A leucine sits in a surface loop of MazF, a greasy side chain with a charged arginine right next door. It is the landmark of the site we are exploring on this protein, annotated as a transcriptional modulator of MazE/toxin from Desulfurellales. Our binder is an antibody Fv. Every structure and binding effect here is inferred by computation, and none is observed in an experiment.

The target sequence: MTRYSFGDIVIIGFPFTNMNNAVMRPAMVLVDIGDEDVIVCKITSQKRDVDTDLYINNWRDKGLLRQSYVRLSKIATLNRKDIKKKMDRLNEEDIEKAKDILRKLLEL

The starting Fv: VH: EVQLVESGGGLVQPGGSLRLSCAASGFNLSNYDIHWVRQAPGQGLEWVAYIDADSGSTSYADSVKGRFTISADTSKNTAYLQMNSLRAEDTAVYYCARVNFSVDGSILQVYVYYWGQGTLVTVSS VL: DIQMTQSPSSLSASVGDRVTITCRASQSIGDALAWYQQKPGKAPKLLIYSASYLLSGVPSRFSGSRSGTDFTLTISSLQPEDFATYYCQQPPTYLTIGTFGQGTKVEIK

Computed backbone of the complex, before any changes:
């Protein structure tokens, strides 16, 4: 039902862990391939001195509890069913910055 | 910016009914659970109910089960608390609230971050 | 099922005092505990989550710690704006809100 777009902030879960303590984390969508696969980047509160992290503006309003970053170097492919909920979306300024960082990271 | 605005409180007789509204702005209601928390005069905080507006899943405190119904209208971005068979002990300020999520760790934890201003319900003869 | 027992129920203190408030969980909850501040006529405000992490914008004089099932909120040097009621809460899993402590009122001496 839901199609995800670049810049969507989602909650991902790993259902093969114990059902009582399912591992859930925020992530940013890079692309919804449309065939059960979605590519995402890790979201973390751990600041690092790297130019491939994107600071998330208005993180508080976007459902996060701390200053947070999209770690654009940490890319993963997930099954669509591992996405439990869409939480919010990056603002347009941050989306454009993310695209610029990815172009440089991927040498495009 | 995220905002929650409660309305619909007032004075009602025991056995009466009242419907509270929680108008949300700055976020899509279908993406976040909405909670109702109440506070009787001079007392502490008591969770009342929650709804996941996407799935329709609900849960209620034992003190209100069978009398209160939480619902949501995602097209109006508004949650509701229908309160029936009201009793004097239901007198309280009612807050609606939204949670935020922790970023790091193995288990997702949620914390109440956004609160409305509250609406007073008084159940009295 | 999990009860949060908060102590003291009230205390009187002066500006500049070190204030300590304790919350005990009836069983192990790890670091899953929040502290809220509430001033009269206002909604509660989140101060600390995961037992010890200060929310952005919360003054550094506030701190939280855990020892087993005992959780502590400390105000290192009480300020006039800190006179309020403080609640601990065991935060929920994704599906439910948890249990609040009964509150600790911090009053001016």
């Amino acid at each position: 039902m839901t199609r995800y777009s670049f810049g969507d902030i989602v909650i991902i879960g790993f259902p093969f862990t114990n059902m009582n303590n399912a591992v859930m984390r925020p992530a940013m969508v890079l692309v919804d391939i449309g065939d059960e696969d979605v590519i995402v980047c890790k979201i973390t509160s751990q600041k690092r001195d790297v130019d491939t992290d994107l600071y998330i503006n208005n993180w508080r309003d976007k459902g996060l509890l701390r200053q947070s970053y999209v770690r654009l170097s940490k890319i993963a492919t997930l099954n669509r069913k591992d996405i439990k909920k869409k939480m919010d979306r990056l603002n347009e300024e941050d989306i454009e910055k993310a695209k610029d960082i990815l172009r440089k990271l991927l040498e495009l | 910016e995220v905002q929650l605005v409660e309305s619909g409180g007032g004075l009602v007789q025991p056995g009466g009914s009242l419907r509270l509204s929680c108008a949300a702005s700055g976020f899509n209601l279908s993406n976040y659970d909405i909670h109702w928390v109440r506070q009787a005069p001079g007392q502490g905080l008591e969770w009342v109910a929650y709804i996941d507006a996407d799935s329709g899943s609900t849960s209620y405190a034992d003190s209100v089960k069978g009398r209160f119904t939480i619902s949501a209208d995602t097209s109006k971005n508004t949650a509701y608390l229908q309160m029936n068979s009201l009793r004097a002990e239901d007198t309280a300020v009612y807050y609606c609230a939204r949670v935020n999520f922790s970023v790091d760790g193995s288990i997702l934890q949620v914390y109440v971050y956004y609160w409305g201003q509250g609406t007073l319900v008084t159940v009295s003869s | 099922d999990i009860q949060m027992t908060q102590s003291p129920s009230s205390l009187s203190a002066s500006v500049g005092d070190r204030v300590t408030i304790t919350c005990r969980a009836s069983q192990s909850i790890g670091d899953a505990l929040a502290w809220y501040q509430q001033k009269p006529g206002k909604a509660p405000k989140l101060l600390i989550y995961s037992a010890s992490y200060l929310l952005s914008g919360v003054p550094s004089r506030f701190s939280g710690s855990r020892s087993g099932t005992d959780f502590t909120l400390t105000i290192s040097s009480l300020q006039p704006e800190d006179f309020a009621t403080y609640y601990c809460q065991q935060p929920p899993t994704y599906l439910t809100i948890g249990t609040f402590g009964q509150g600790t009122k911090v009053e001016i001496k």

Numbering runs sequentially along each chain, without an antibody numbering scheme. Binder residues always carry VH or VL, and unlabelled ones, like our landmark Leu65, belong to the target. Each candidate is compared with the parent sequence, the best design up to that point.

## VH 108 and VL 53

Following the edits of VH leucine 108 to isoleucine and VL tyrosine 53 to asparagine, the complex shows improved predicted binding. The starting Fv has no reliable placement on the target. Now VH Ile108, in CDR-H3, rests against Met24, Arg25 and Pro26, while VL Asn53, in CDR-L2, grazes Arg66. A branched hydrophobic side chain plausibly suits that stretch of strand, though either edit could be responsible. This becomes the parent sequence.

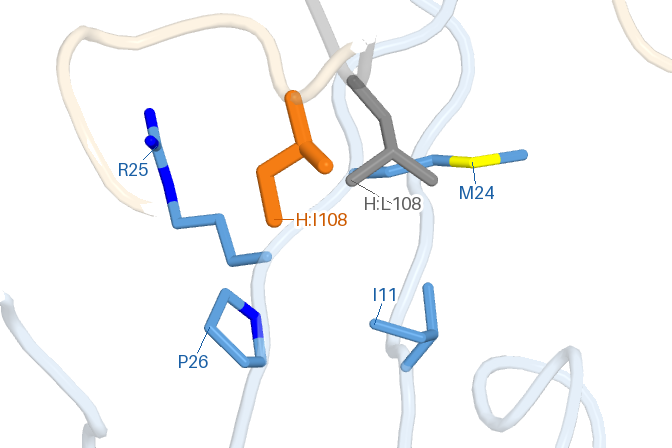
VH leucine 108 to isoleucine beside Ile11, Met24, Arg25 and Pro26, with the old side chain gray, the new one orange and target residues blue. In every panel, a dashed line is a polar contact in that particular model; some don't hold up in repeat predictions, and the text doesn't count them.

## VH 105 and VL 55

With VH glycine 105 to glutamine and VL leucine 55 to tyrosine, the candidate loses heavily to the parent sequence on predicted affinity. The original residues only brush the target, VH Gly105 at Arg25 and VL Leu55 at Leu65. Both replacements are bigger, and crowding may be why the model can no longer place the Fv. The edits are dropped.

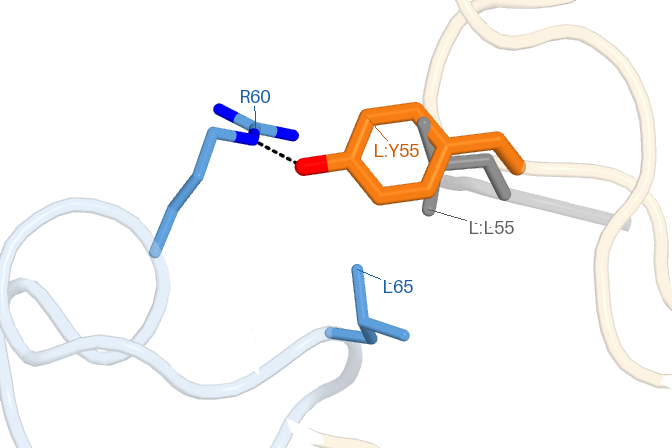
VL leucine 55 to tyrosine, with Arg60 and Leu65.

## VH 114 and VL 49

For VH tyrosine 114 to threonine plus VL tyrosine 49 to phenylalanine, computed binding is lower. VH Tyr114 hydrogen-bonds to Asp61 and to the backbone of Arg60 and Asp61, a reach threonine is unlikely to match. The framework residue VL Tyr49 lies against Leu65, and phenylalanine keeps its ring but removes the hydroxyl. No dependable pose remains, and we keep the parent sequence.

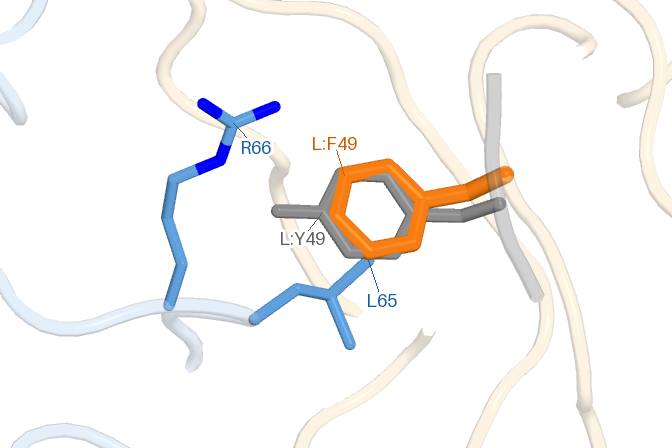
VL tyrosine 49 to phenylalanine, with Leu65 and Arg66.

## VH 31 and VH 101

Carrying VH asparagine 31 to serine and VH phenylalanine 101 to asparagine, the Fv is predicted to be a weaker binder than the parent sequence. VH Asn31, in CDR-H1, touches Lys86 and Met87 and hydrogen-bonds to their backbone. VH Phe101 sets its ring against Ile11 and Met87 while its backbone pairs with Gly63 and Leu65. A small polar side chain seems a poor substitute on that hydrophobic patch, and serine may fall short of the strand. The pose becomes uncertain, and neither edit stays.

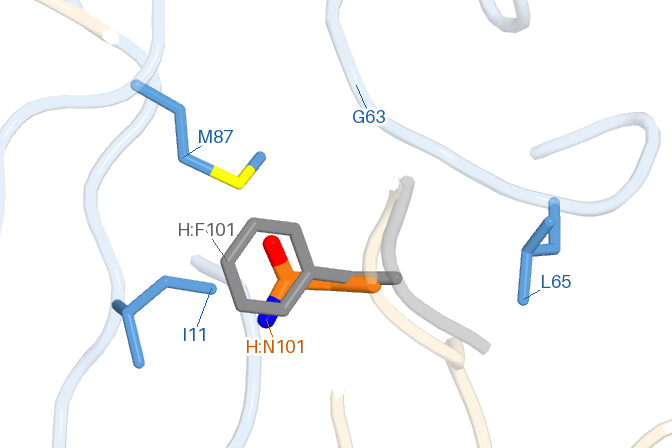
VH phenylalanine 101 to asparagine, with Ile11, Gly63, Leu65 and Met87.

## VH 103, 105 and 106

After VH valine 103 to isoleucine, VH glycine 105 to alanine and VH serine 106 to proline, expected affinity is roughly level with the parent sequence. VH Ile103 keeps valine's contacts with Thr44, Ser45 and Leu64 and also reaches Pro26. Its backbone hydrogen-bonds to Arg25, as does that of VH Ala105. VH Pro106 skims Val23, Met24 and Arg25, just as serine does. The added contacts bring no clear net gain, so the parent sequence stands.

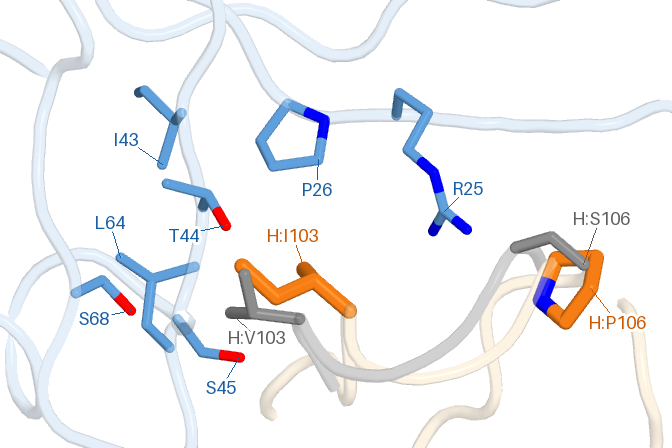
VH valine 103 to isoleucine and VH serine 106 to proline, with Arg25, Pro26, Thr44, Ser45 and Leu64.

## VH 107 and VL 49

Following VH isoleucine 107 to valine and VL tyrosine 49 to methionine, the complex shows impaired binding in the model, with no trustworthy pose. VH Ile107 has only a glancing contact with Ala22, so suspicion falls on VL Tyr49 and its packing against Leu65. Phenylalanine there also comes with a loss, hinting that hydrophobicity alone is not enough. Both edits are set aside.

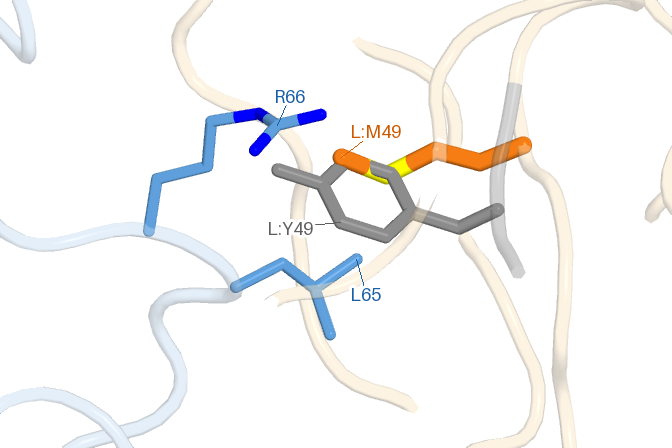
VL tyrosine 49 to methionine, with Leu65 and Arg66.

## VH 31 and VH 114

With VH asparagine 31 to alanine and VH tyrosine 114 to arginine, predicted affinity falls far behind the parent sequence. Alanine has no side-chain group to bond with the backbone of Lys86 and Met87. Arginine might look like a partner for Asp61, but it also brings positive charge toward Arg60 and lacks tyrosine's rigid shape. The Fv finds no convincing placement, and the candidate is discarded.

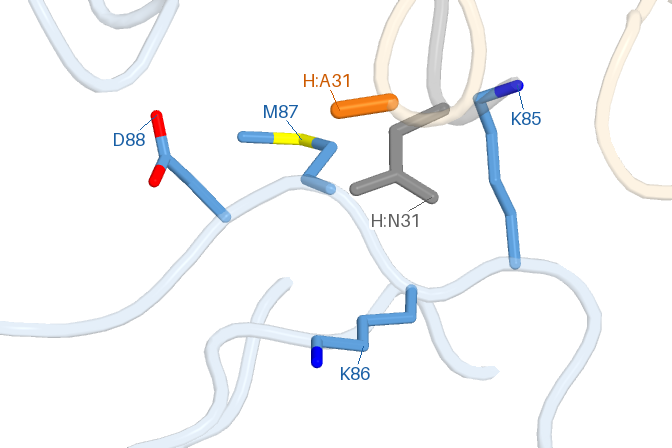
VH asparagine 31 to alanine, with Lys85, Lys86, Met87 and Asp88.

## VH 33 and VH 100

For VH aspartate 33 to glutamate together with VH asparagine 100 to histidine, modelled binding is lower. VH Asp33 forms a salt bridge with Lys85. VH Asn100 nestles against Gly63 and Leu65, hydrogen-bonding to the backbone of Arg60 and Leu64. Both replacements stay polar but grow, so the loss of a clear pose may reflect tight geometry at either spot. The parent sequence stays.

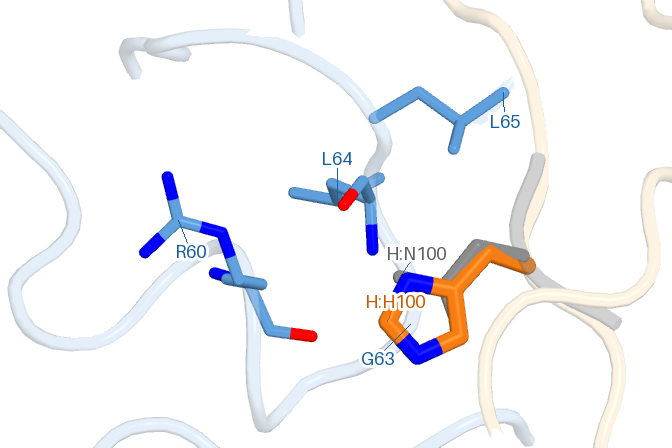
VH asparagine 100 to histidine, with Arg60, Gly63, Leu64 and Leu65.

## VH 31 and VL 49

Carrying VH asparagine 31 to leucine and VL tyrosine 49 to valine, the Fv is expected to bind more weakly than the parent sequence. Leucine is about the size of asparagine but cannot make its hydrogen bonds to Lys86 and Met87. Valine offers Leu65 much less surface than an aromatic ring does. Either change could account for the unresolved pose, and neither is kept.

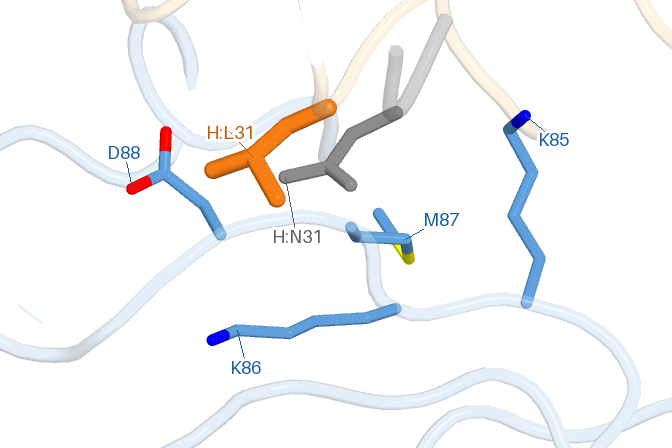
VH asparagine 31 to leucine, with Lys85, Lys86, Met87 and Asp88.

## VH 100, VL 55 and VL 56

After VH asparagine 100 to arginine, VL leucine 55 to glutamate and VL serine 56 to tryptophan, the model predicts a loss in affinity and cannot settle on a pose. Arginine is probably too long for the niche VH Asn100 fills by Gly63 and Leu65. Glutamate puts charge where VL Leu55 brushes Leu65, and bulky tryptophan replaces VL Ser56, which touches Trp59 and hydrogen-bonds to Arg60. None is carried forward.

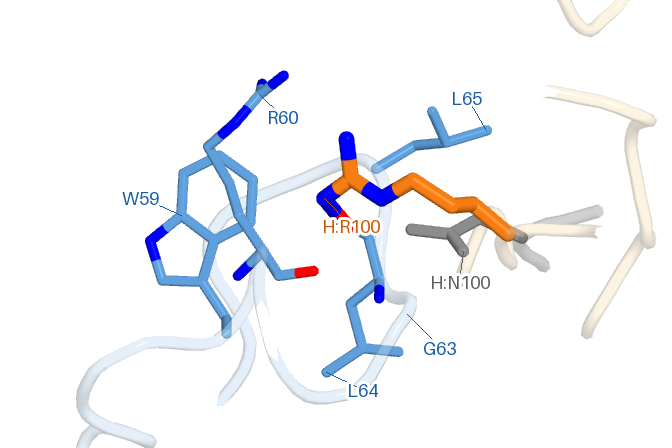
VH asparagine 100 to arginine, with Trp59, Arg60, Gly63, Leu64 and Leu65.

## VH 32, 101 and 103

Following VH tyrosine 32 to phenylalanine, VH phenylalanine 101 to tyrosine and VH valine 103 to isoleucine, the complex shows greatly improved predicted binding. VH Phe32 gives up tyrosine's hydrogen bonds to the backbone of Lys62 and Gly63 and packs against those residues. VH Tyr101 preserves the contacts with Ile11 and Met87 and the backbone pairing with Gly63 and Leu65. VH Ile103 extends to Pro26, and its backbone bonds to Ser45.

The pose shifts too. VH Ser102 meets Leu65 and the backbone of VH Gly105 bonds to Thr44 and Ser45, while VH Val2 leaves Asp61 and VH Asn100 loses its bonds to Arg60 and Leu64. A better-seated CDR-H3 may explain the gain, but no single edit can claim it, and VH Ile103 also appears in the earlier tie. This is the new parent sequence.

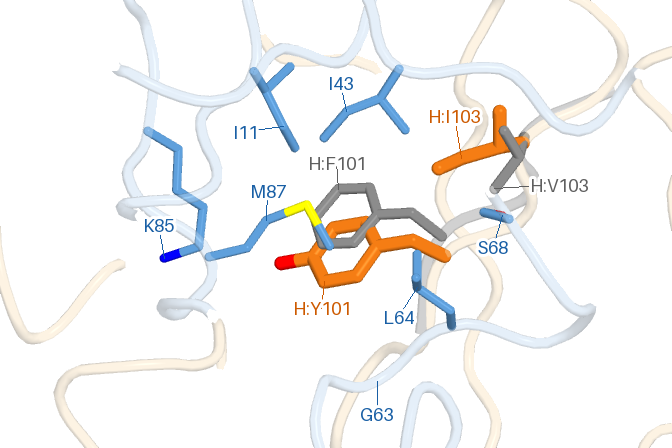
VH valine 103 to isoleucine and VH phenylalanine 101 to tyrosine, with Ile11, Ile43, Gly63, Leu64 and Met87.

## VH 101, VL 94 and VL 95

With VH tyrosine 101 to phenylalanine, VL tyrosine 94 to serine and VL leucine 95 to aspartate, the candidate loses badly to the parent sequence on computed affinity. VH Phe101 holds its backbone pairing and Met87 but loses Ile11 as the pose moves. In CDR-L3, VL Tyr94 covers Gly13, Ala22, Met24 and Lys84, and VL Leu95 touches Ala22, whereas their small polar replacements make no lasting contact. That lost packing may matter as much as the reversion in VH. We keep the parent sequence.

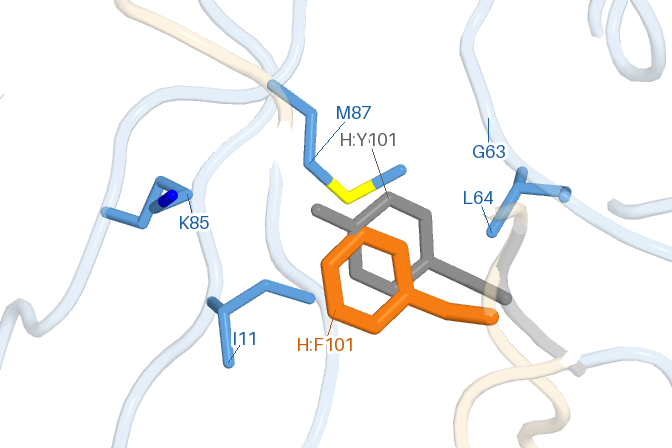
VH tyrosine 101 to phenylalanine, with Ile11, Gly63, Leu64, Lys85 and Met87.

## VH 30 and VH 102

For VH serine 30 to threonine with VH serine 102 to aspartate, predicted binding is lower. VH Thr30 gains a faint contact with Lys85, but VH Asp102 only skims Leu65, where serine packs. A charge may be unwelcome beside that leucine. The pose shifts, and the backbone bonds from VH Ile103 and VH Gly105 to the Thr44–Ser45 stretch go. The candidate is dropped.

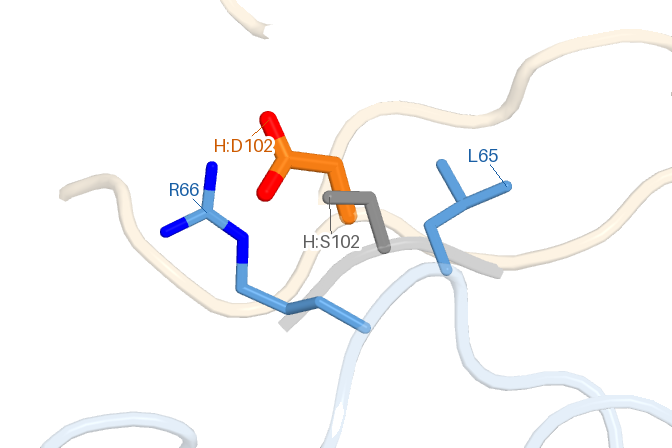
VH serine 102 to aspartate, with Leu65 and Arg66.

## VH 30 and VH 108

Carrying VH serine 30 to threonine and VH isoleucine 108 to methionine, the Fv is predicted to be a stronger binder than the parent sequence. VH Thr30 again grazes Lys85. VH Met108 stays on Ile11, Met24 and Arg25, but gives up Pro26, Met87 and a backbone bond to Met24. As the pose adjusts, VH Asn31 engages Met87 and VH Val2 returns to Asp61, while VH Ser102 eases off Leu65. Methionine's flexibility may help, though the contacts do not clearly explain the gain. Both edits enter the parent sequence.

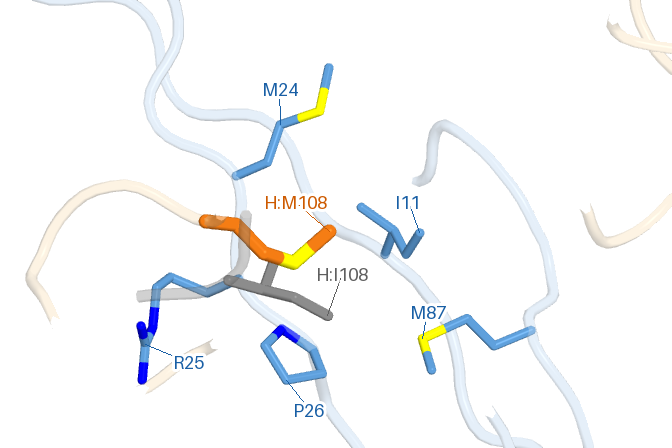
VH isoleucine 108 to methionine, with Ile11, Met24, Arg25, Pro26 and Met87.

## VH 100 and VH 111

After VH asparagine 100 to glutamine and VH tyrosine 111 to lysine, expected affinity drops steeply and no credible pose survives. In the current parent sequence, VH Asn100 again bonds to the backbone of Arg60 and Leu64. Glutamine has the same amide on a longer arm, and like histidine and arginine it may not fit. Lysine, meanwhile, replaces a ring lying on Leu65 with a charged chain. Neither edit stays.

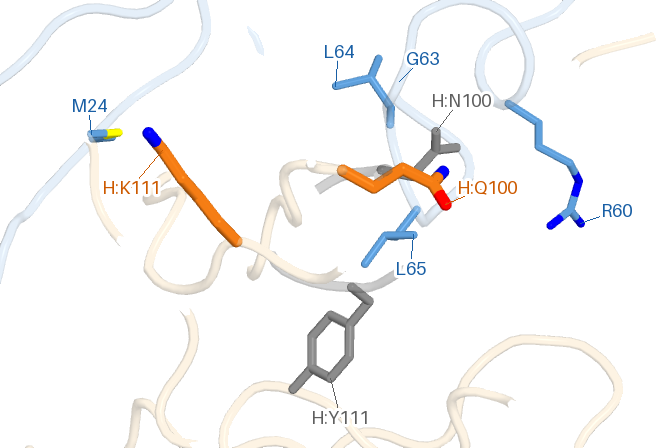
VH asparagine 100 to glutamine and VH tyrosine 111 to lysine, with Met24, Arg60, Gly63, Leu64 and Leu65.

## VL 92 and VL 96

Following VL proline 92 to isoleucine and VL threonine 96 to asparagine, modelled binding is impaired. Neither CDR-L3 position holds a contact with the target before or after, so the contacts offer no explanation. Removing a proline could alter the loop's shape, but that is a guess. The parent sequence stands.

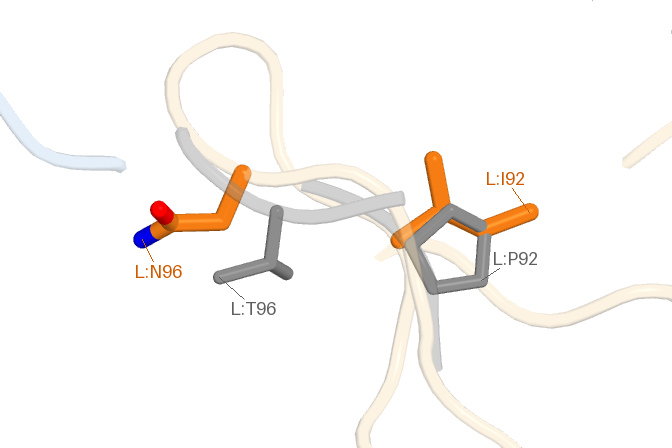
VL proline 92 to isoleucine and VL threonine 96 to asparagine, with no target residue close enough to draw.

## VH 102 and VL 95

With VH serine 102 to aspartate and VL leucine 95 to serine, the candidate loses to the parent sequence on predicted affinity. VH 102 brushes Leu65 either way, and VL 95 stays off the target. However, the backbones of VH Ile103 and VH Gly105 lose their hydrogen bonds to Arg25. Both candidates with VH Asp102 lose bonds along this stretch, suggesting that it disturbs CDR-H3. The edits are not kept.

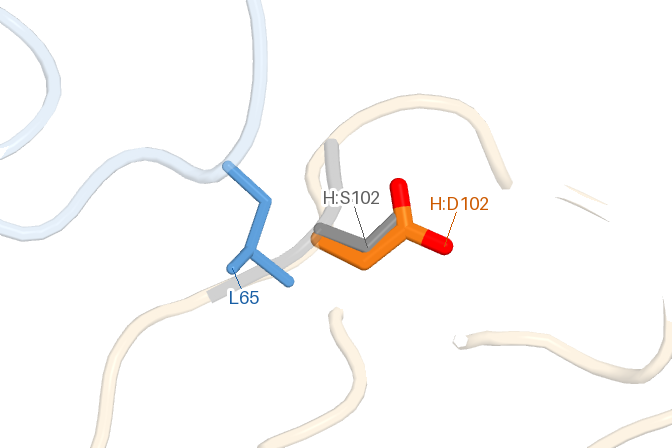
VH serine 102 to aspartate, with Leu65.

## What this target wants

The best design has a confidently modelled interface and is predicted to bind far better than the start. It carries VH Thr30, VH Phe32, VH Tyr101, VH Ile103, VH Met108 and VL Asn53.

Its sequence: VH: EVQLVESGGGLVQPGGSLRLSCAASGFNLTNFDIHWVRQAPGQGLEWVAYIDADSGSTSYADSVKGRFTISADTSKNTAYLQMNSLRAEDTAVYYCARVNYSIDGSIMQVYVYYWGQGTLVTVSS VL: DIQMTQSPSSLSASVGDRVTITCRASQSIGDALAWYQQKPGKAPKLLIYSASNLLSGVPSRFSGSRSGTDFTLTISSLQPEDFATYYCQQPPTYLTIGTFGQGTKVEIK

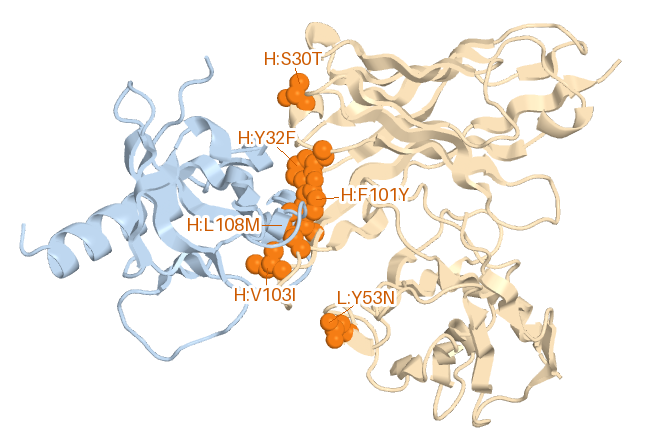
The whole final complex, with the target pale blue, the binder pale orange and side chains that differ from the start as orange spheres.

Because the edits come in groups, preferences at single positions are inferences. The predictions favor surrounding Leu65 with aromatic and hydrophobic side chains: VH Tyr111, VH Tyr113, VL Tyr49 and VL Leu55. For the patch formed by Ile11, Met24 and Met87, they favor a ring at VH 101, methionine at VH 108 and tyrosine at VL 94. VH Ile103 supplies branched bulk among Pro26, Ile43, Thr44, Ser45 and Leu64.

The favored polar residues match particular partners. Asparagines at VH 31 and VH 100 bond to exposed target backbone, and VH Tyr114 reaches Asp61. VH Asp33 and VH Asp52 pair with Lys85, and VH Asp104 with Arg66.

The predictions argue against larger residues at VH 100, replacing VH Asn31, stripping away the interface tyrosines, and adding charge beside Leu65. On this target, they favor an acid where it meets a basic side chain, and uncharged packing around the leucine.